The target was a bacterial sulfurtransferase, or possibly one domain of it.

Target sequence: MRLRYWLLVALSCWTLSLSADELGLTPAETAALLQQQGEQMLFVDVRDPVEIMFVGTPLGIDANIPFMTVDRHDFDADNNRFRLHQNPEFAAQVAAALEAKGLDSDALVVTMCRSGSERGEPSARYLLEQGFSNVRFVIKGFQGDARKDGPQQGLRTLNGWQNEGQPWQPRIDPQTIYRP

Starting minibinder: QDEDEDEEFYELLIQLAQAVNAGDKAAIRAILKEVDDAGFPNMKFYRQLFEDYIQNGDQELFRQKSGNFFFPD

This is the structural model for those sequences.
Amino acid sequence: MRLRYWLLVALSCWTLSLSADELGLTPAETAALLQQQGEQMLFVDVRDPVEIMFVGTPLGIDANIPFMTVDRHDFDADNNRFRLHQNPEFAAQVAAALEAKGLDSDALVVTMCRSGSERGEPSARYLLEQGFSNVRFVIKGFQGDARKDGPQQGLRTLNGWQNEGQPWQPRIDPQTIYRP
Amino acid sequence: QDEDEDEEFYELLIQLAQAVNAGDKAAIRAILKEVDDAGFPNMKFYRQLFEDYIQNGDQELFRQKSGNFFFPD
């Protein structure tokens, strides 16, 4: 009995590490899930709506619900960008989008940002902490990694939804765009 | 830096992005002049993005570069 409990605890710790690695979905895996079970899941673009205006959006999102929003009153001159802060309504807005589809917090939610690292994975982990039981994020997001050097330095031409050939459009979608 | 000036600059950047989406190079030039007349000191960084579009008309290149202005990864 005690040895079995110790092994279960060790397995739980090991699976928690693997669960962190398992939160990611490739763009192709996400697109396949949308085709197979799109009515039973929520695909959320967690980027700022102004970002979508500049760069476009994947086809098949259910909602644009930003994890962080631009503060138009606070320009950071040192970094040449407006500061961002977390959307305090994020979890409630995801719950409302699920409810509008007749789904609950046990349904699959997939979040996507620009490259997966600063908003995609963190928004998925945040939703898990808030009691959503089945949350994933898109590996490398919409635009993917920027090239580090060479003549295309700073261009996002390597990976992510666009570069991996998944369907997208260059304009906002009036039906899904975030309206604060 | 004044919060009202930051909001004014933000709105001009949005108008510039909308003009790129419309392919309206004349509007881009007019708005860039308005930005210059207002004296926003960090516009030099953003200006090159819009000037490149005026010269090349490449909306896809604009979309690839512009995310770097506002947004984290």

The site combined a helical patch carrying the target's V50, M53 and F54, a stretch from V70 to L84, and loops around R114 and R156. The 73-residue binder met it mainly through its first helix, last helix and C-terminal tail. All structures and binding outcomes described here were computed, and none was measured.

## Trial 1: Q64N

Our calculations indicated that Q64N favored complex formation. In the binder's last helix, glutamine had only grazed the target's Q143 and L155 to T157. Asparagine rested against L155 and R156 and hydrogen-bonded to the R156 backbone, suggesting that the shorter amide fitted this loop better. The variant became the incumbent.

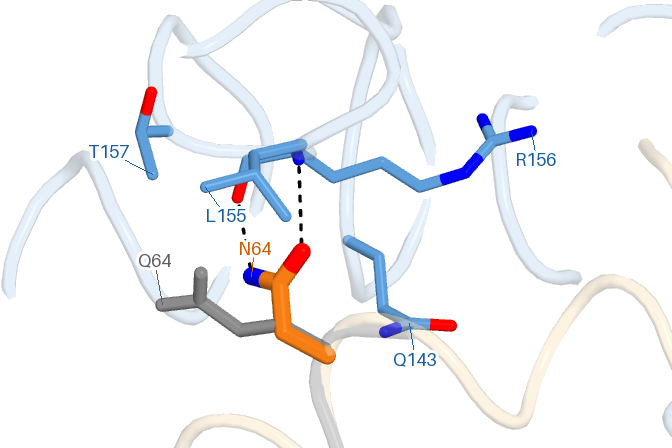
Q64N beside the target's Q143, L155, R156 and T157, with the old side chain gray, the new one orange and target residues blue. Only one of the repeated predictions is pictured each time, with dashes for its possible hydrogen bonds; the text counts only contacts that most of the models share.

## Trial 2: Y10L, Y46F and F70W

This variant was predicted to bind worse and was dropped. Y10, in the binder's first helix, had lain against the target's V50, V70, R72 and F82, whereas leucine merely brushed V50. Binder position 46 lost its faint contacts, and tryptophan at 70 met the target's F82 in place of F54. Losing the ring at 10 was a plausible cause, though it was not tested alone.

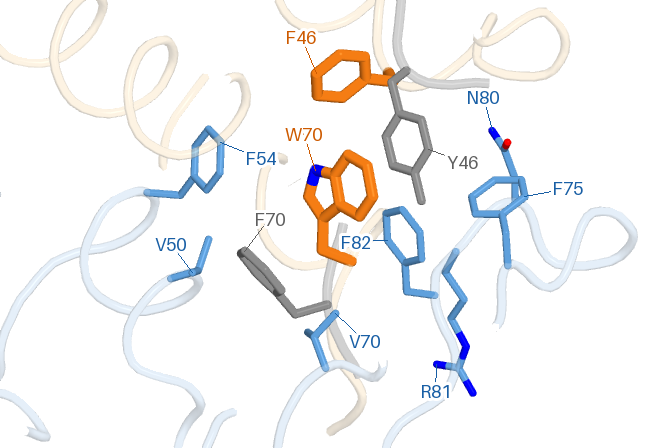
F70W and Y46F amid target residues including F54, N80 and F82.

## Trial 3: L13I and A17V

The modelled effect of L13I and A17V on binding was favorable. In the first helix, L13 had hardly reached the target, while isoleucine settled against its M53 and F54. Valine at 17 kept alanine's contacts with the same pair. The branched side chains probably covered this hydrophobic patch more fully, although their shares could not be separated. Both entered the incumbent.

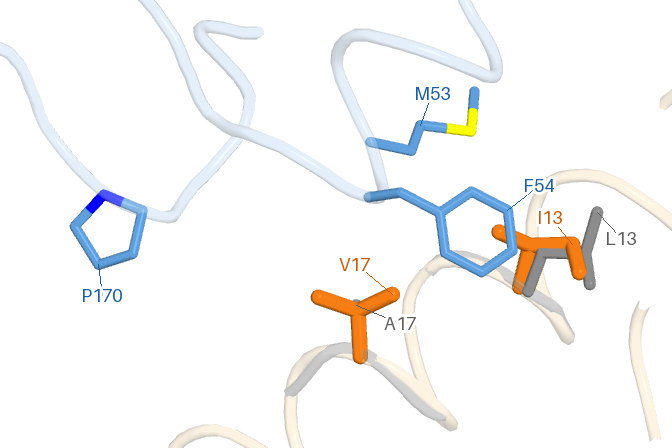
A17V and L13I near the target's M53 and F54, with the old binder laid onto the new pose.

## Trial 4: F45R and N64Q

This variant seemed, in the model, to bind less strongly than the incumbent, which was kept. The binder's F45 had contacted the target's F75, N80 and F82, but arginine only skimmed N80. Glutamine at 64 retained the hydrogen bond to the target's R156 backbone while losing the close fit against R156 and the backbone bond to Q143. The reversal agreed with trial 1, though F45R may also have contributed.

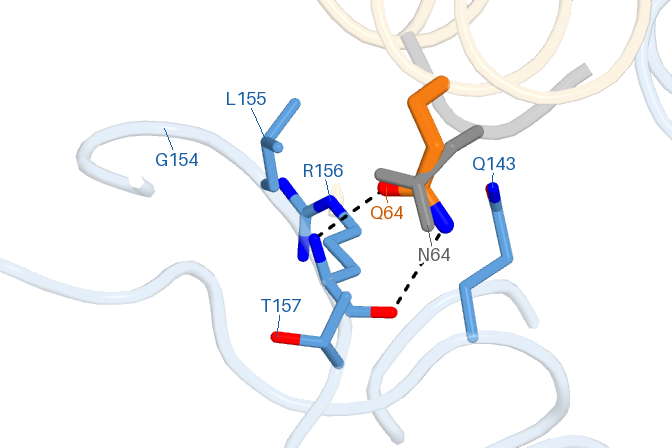
N64Q beside the target's Q143 and G154 to T157.

## Trial 5: F9L

With F9L, the complex was predicted to hold about as well as before. The pose shifted, and position 9 in the first helix exchanged the target's R72 for F75 and F82. Elsewhere, the binder's D6 traded a salt bridge with the target's R72 for contacts with H73 and F75. Gains and losses apparently balanced, and the incumbent stayed.

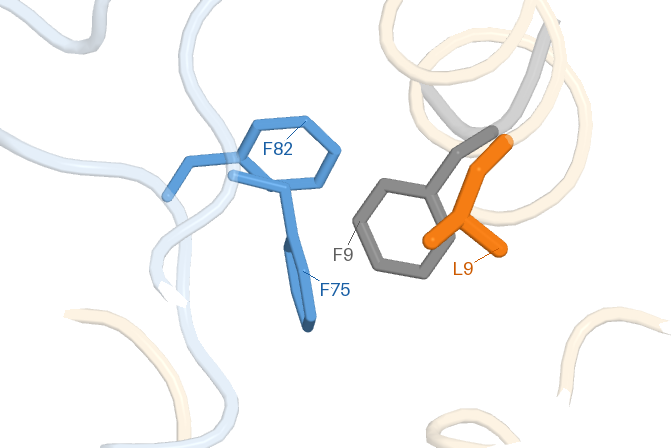
F9L near the target's F75 and F82, with the old binder laid onto the new pose.

## Trial 6: V17S, K65L and F71L

Our calculations indicated that these substitutions strongly disfavored complex formation. F71, in the binder's tail, had nestled among the target's D48, V50, E51 and V70; leucine left that pocket for R81 and L84. Serine at 17 hydrogen-bonded to the target's M53 backbone but lost F54, while leucine at 65 touched L155 as lysine had. Reduced hydrophobic cover at 71 or 17 could have explained the result. None was retained.

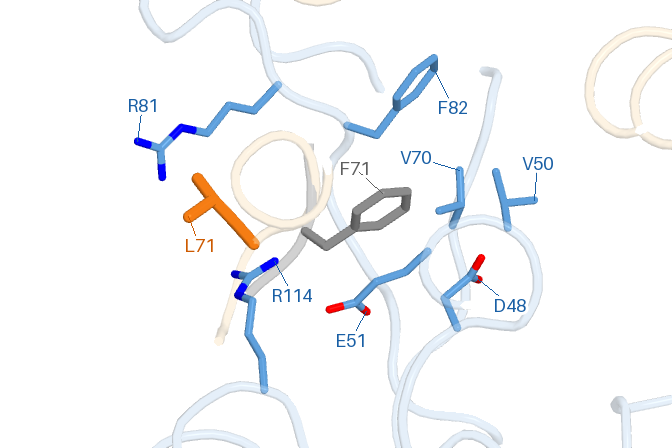
F71L with target residues including D48, V50, E51, V70 and R81.

## Trial 7: R63E

The R63E variant was predicted to bind much worse and was discarded. In the last helix, arginine had lain against the target's W168 and P170, which glutamate scarcely reached. The first helix also lost contacts with the target's M53. A shorter, negatively charged side chain was probably a poor match for this largely nonpolar surface.

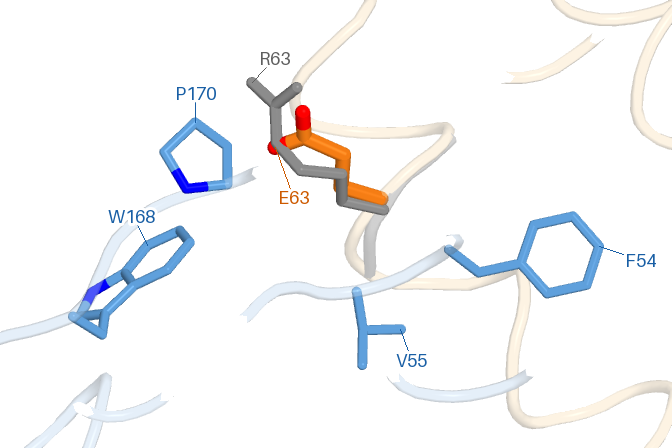
R63E near the target's F54, V55, W168 and P170.

## Trial 8: R63I

The computed effect of R63I on binding was detrimental, though less so than that of R63E. Isoleucine contacted the target's V55 but gave up W168 and P170. Hydrophobicity alone was evidently insufficient, and both results suggested that arginine's reach mattered. R63 remained.

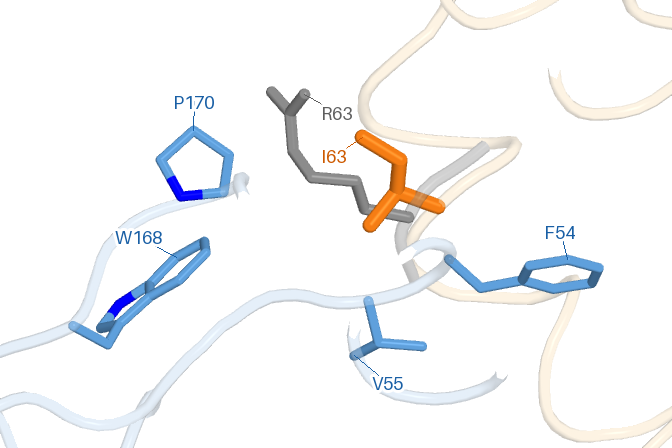
R63I near the target's F54, V55, W168 and P170.

## Trial 9: E3P, D6S and Y10F

This variant appeared, by prediction, to bind more strongly than the incumbent and replaced it. E3 had made no lasting contact, whereas proline leaned on the target's H73. Serine at 6 exchanged aspartate's salt bridge with the target's R72 for hydrogen bonds to the backbone of R72, D74 and F75. Phenylalanine at 10 kept the target's V50 and swapped M53 for V70, R72 and F82.

The binder's E7 also gained hydrogen bonds to the target's R72 and H73. A small hydroxyl side chain may have let the helix sit closer to this loop, but no substitution was isolated.

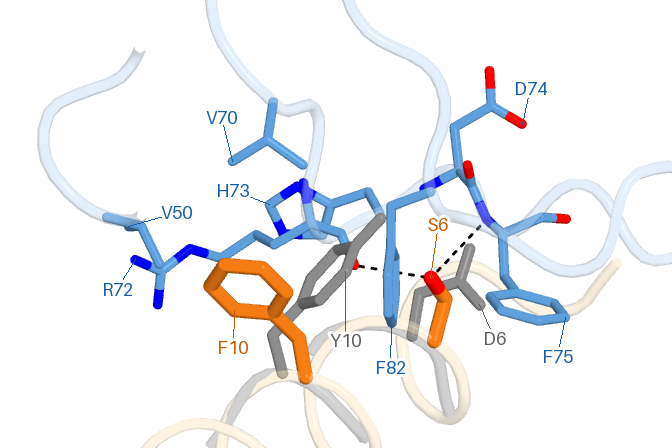
D6S and Y10F with the target's V50, V70, R72 to F75 and F82, with the old binder laid onto the new pose.

## Trial 10: E60L and D73P

With E60L and D73P, the predicted complex weakened greatly, and the binder could not be placed reliably. E60 had lacked stable contacts, but the terminal D73 had formed backbone hydrogen bonds with the target's R114 and S115 and a salt bridge with R156. Proline lacks both the charged side chain and the backbone NH, making D73P the likelier, though unproven, cause. Both were dropped.

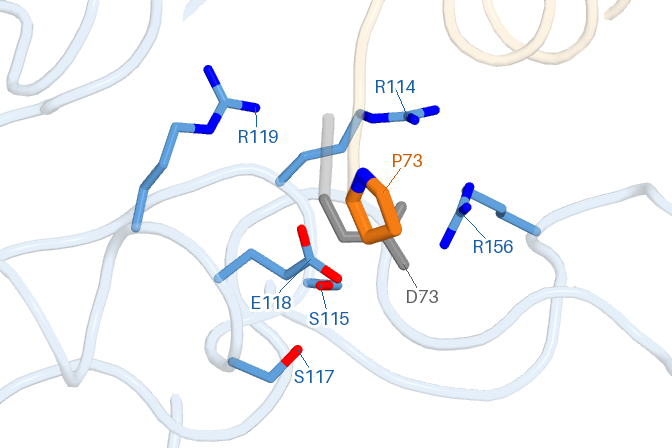
D73P beside the target's R114, S115, E118 and R156.

## Trial 11: F71Y

Our calculations indicated that F71Y disfavored complex formation. Tyrosine kept phenylalanine's contacts with the target's D48, V50, E51 and F54, added L84, and hydrogen-bonded to D48 and the E51 backbone. Its own backbone bond moved from the target's R81 to R114. These contacts did not explain the decline, although burying a hydroxyl can cost more than its bonds repay. F71 stayed.

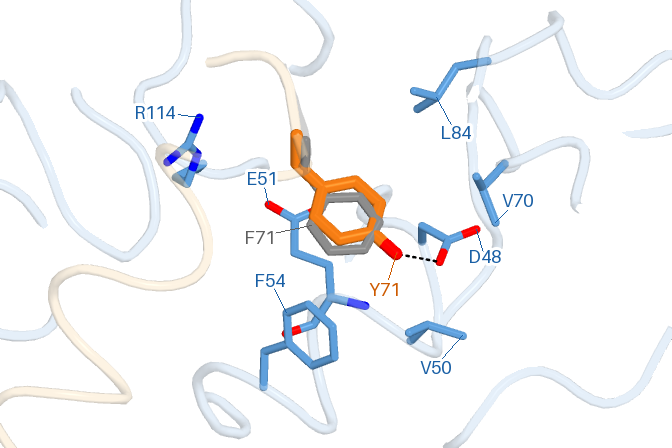
F71Y among the target's D48, V50, E51, F54 and L84.

## Trial 12: F45Y

The F45Y variant was expected to bind about the same and was not adopted. In the binder's third helix, either ring rested on the target's N80, and tyrosine added a hydrogen bond to it. That bond perhaps only replaced one with water.

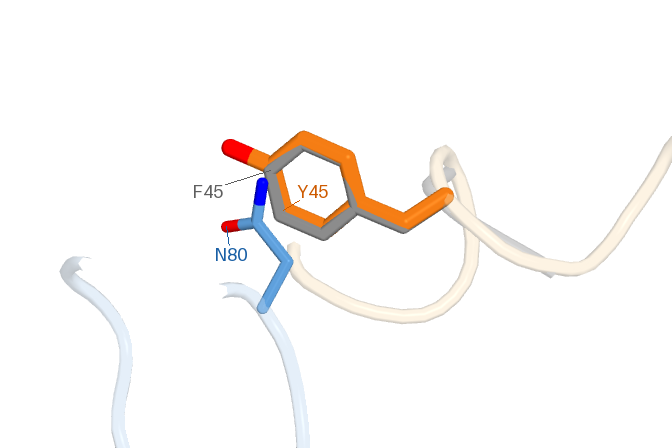
F45Y beside the target's N80.

## Trial 13: Q18D and F45Y

The modelled effect of Q18D and F45Y was detrimental, and the incumbent stood. Aspartate at 18 pressed against the target's M53, which glutamine had only brushed, and the binder's I14 lost the target's F54. Tyrosine at 45 still met N80, now without the hydrogen bond. Since F45Y alone had been neutral, Q18D was the likelier cause, perhaps by placing a charge against a hydrophobic patch.

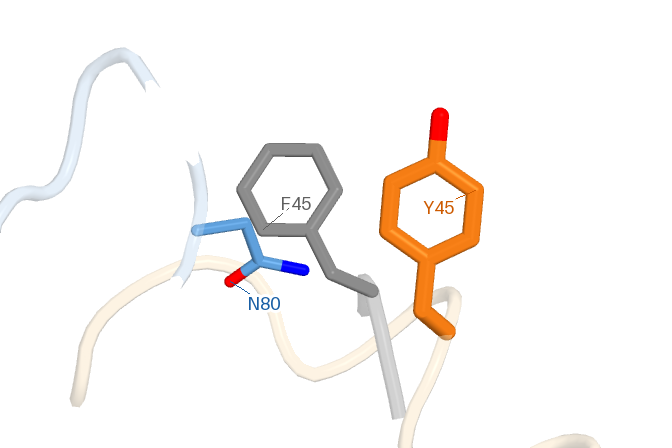
F45Y, from the variant also carrying Q18D, next to the target's N80.

## Trial 14: F9P

In the model, the F9P variant seemed to bind far less strongly than the incumbent and was set aside. Phenylalanine had covered the target's F75 and F82, while proline hardly met F82. The binder's S6 also lost its bonds to the target's D74 and F75. Because leucine had been tolerated here, the likely problem was proline distorting the helix and supplying too little hydrophobic bulk.

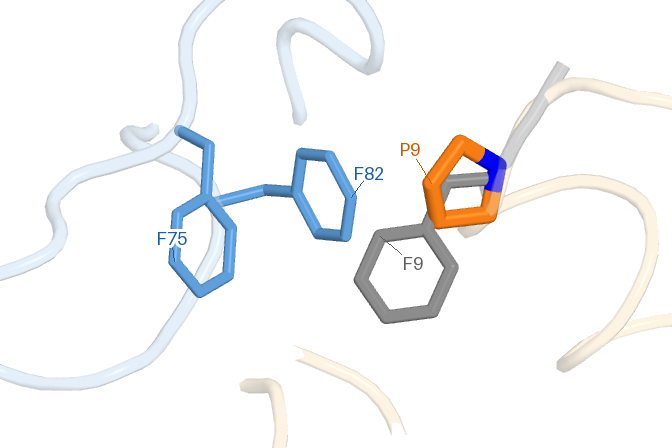
F9P near the target's F75 and F82.

## Trial 15: I13L, I14L and F69K

Owing to these substitutions, the computed complex weakened sharply, and none was kept. Leucine at 13 still touched the target's F82, but leucine at 14 held F54 without M53, which the binder's V17 also lost. Position 69 remained at the fringe of the target's N80 and R81. Poorer cover of M53 may have contributed, but these modest changes did not fully explain so large a drop.

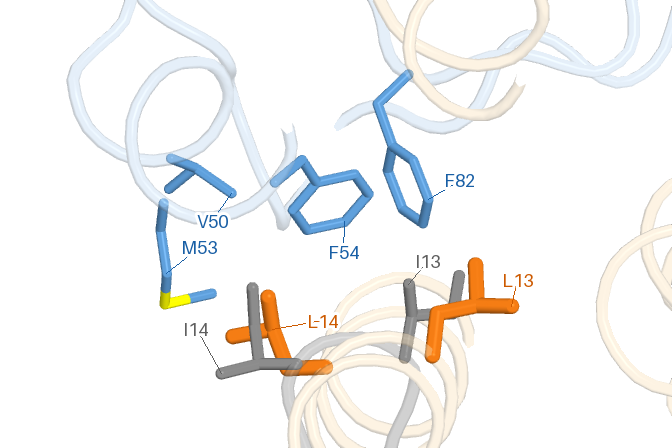
I14L and I13L near the target's V50, M53, F54 and F82.

## Trial 16: S6Q, G67L and F71M

Our calculations indicated that this combination heavily disfavored complex formation, so it was discarded. Glutamine at 6 lost serine's bond to the target's R72 backbone. Leucine at 67 contacted the target's E51, F54, V55 and R114, where glycine had made almost no contact. Methionine at 71 kept E51 and reached V70 and L84, but lost D48, V50 and F54. Crowding at 67 and loss of the ring at 71 were both plausible causes.

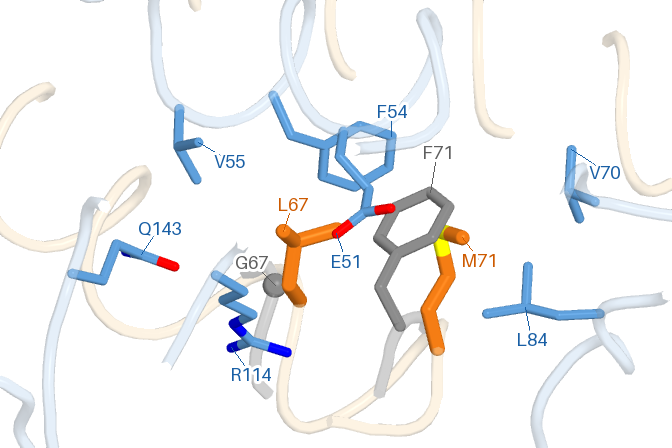
F71M and G67L among the target's E51, F54, V55, V70, L84 and R114.

## Trial 17: N64S

The N64S variant was predicted to bind worse, leaving the incumbent in place. Serine preserved the hydrogen bond to the target's R156 backbone but no longer nestled against R156, and the backbone bond to Q143 passed to the binder's R63. Glutamine had also lacked that close fit, suggesting that asparagine's size mattered beyond the hydrogen bond.

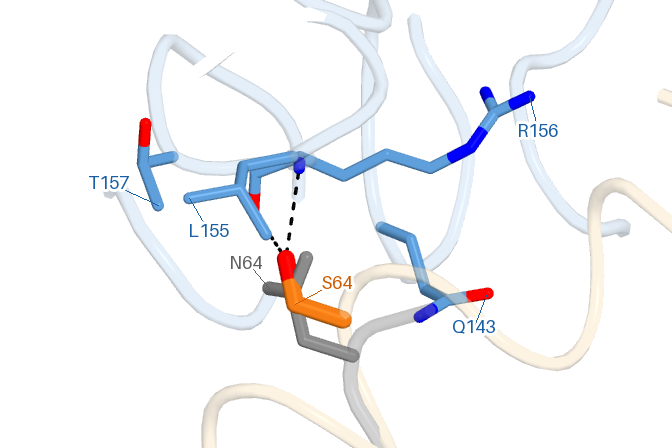
N64S beside the target's Q143, L155, R156 and T157.

## Trial 18: N68L

The predicted effect of N68L on binding was severely detrimental, and it was not retained. In the last helix, asparagine had hydrogen-bonded to the target's R156 and the G154 backbone. Leucine could form neither bond and only grazed R114 and R156. This polar spot apparently needed a hydrogen-bonding partner.

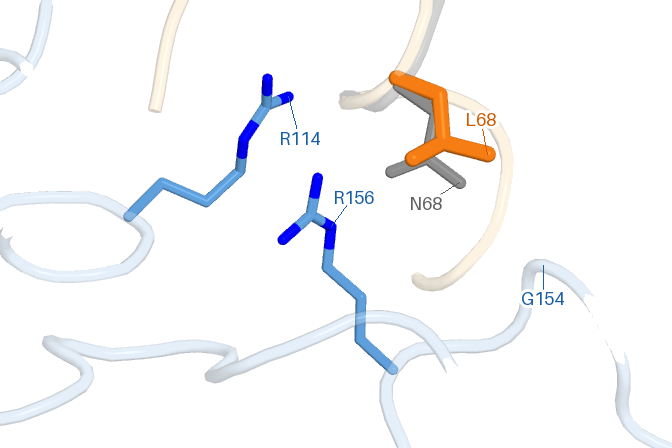
N68L near the target's R114, G154 and R156.

## The final design and the target's preferences

The best design was the incumbent from trial 9, carrying E3P, D6S, Y10F, L13I, A17V and Q64N. It was predicted to bind far better than the start, with a confidently modelled interface.

Final sequence: QDPDESEEFFELIIQLVQAVNAGDKAAIRAILKEVDDAGFPNMKFYRQLFEDYIQNGDQELFRNKSGNFFFPD

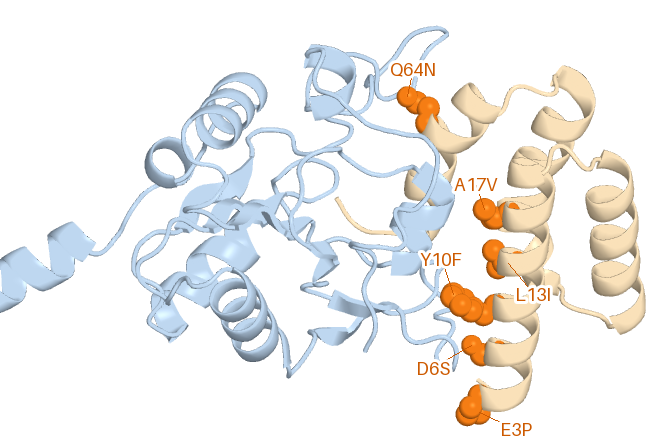
The whole final complex, with the target pale blue, the binder pale orange and side chains that differ from the start as orange spheres.

The predictions favored a hydrophobic first helix facing the target's V50, M53, F54, F75 and F82, with phenylalanine or leucine at binder position 9, an aromatic ring at 10, and branched I13, I14 and V17. The binder's P3 and S6 suited the target's R72 to F75 loop. Apart from position 9, these preferences came from grouped substitutions and were less certain.

Single substitutions gave firmer support for the binder's long R63 near the target's P170, its N64 and N68 amides at the R156 loop, and phenylalanine over tyrosine at 71. The tail's P72 and D73 bound the target's R114 region through their backbones in the model and appeared worth preserving, while binder position 45 accepted phenylalanine or tyrosine.

The predictions argued against proline at binder position 9, shorter side chains at 63 and leucine at 68. More tentatively, they disfavored aspartate at 18, bulk at 67, nonaromatic residues at 71 and proline at 73. Extra hydrogen bonds alone did not reliably improve predicted binding.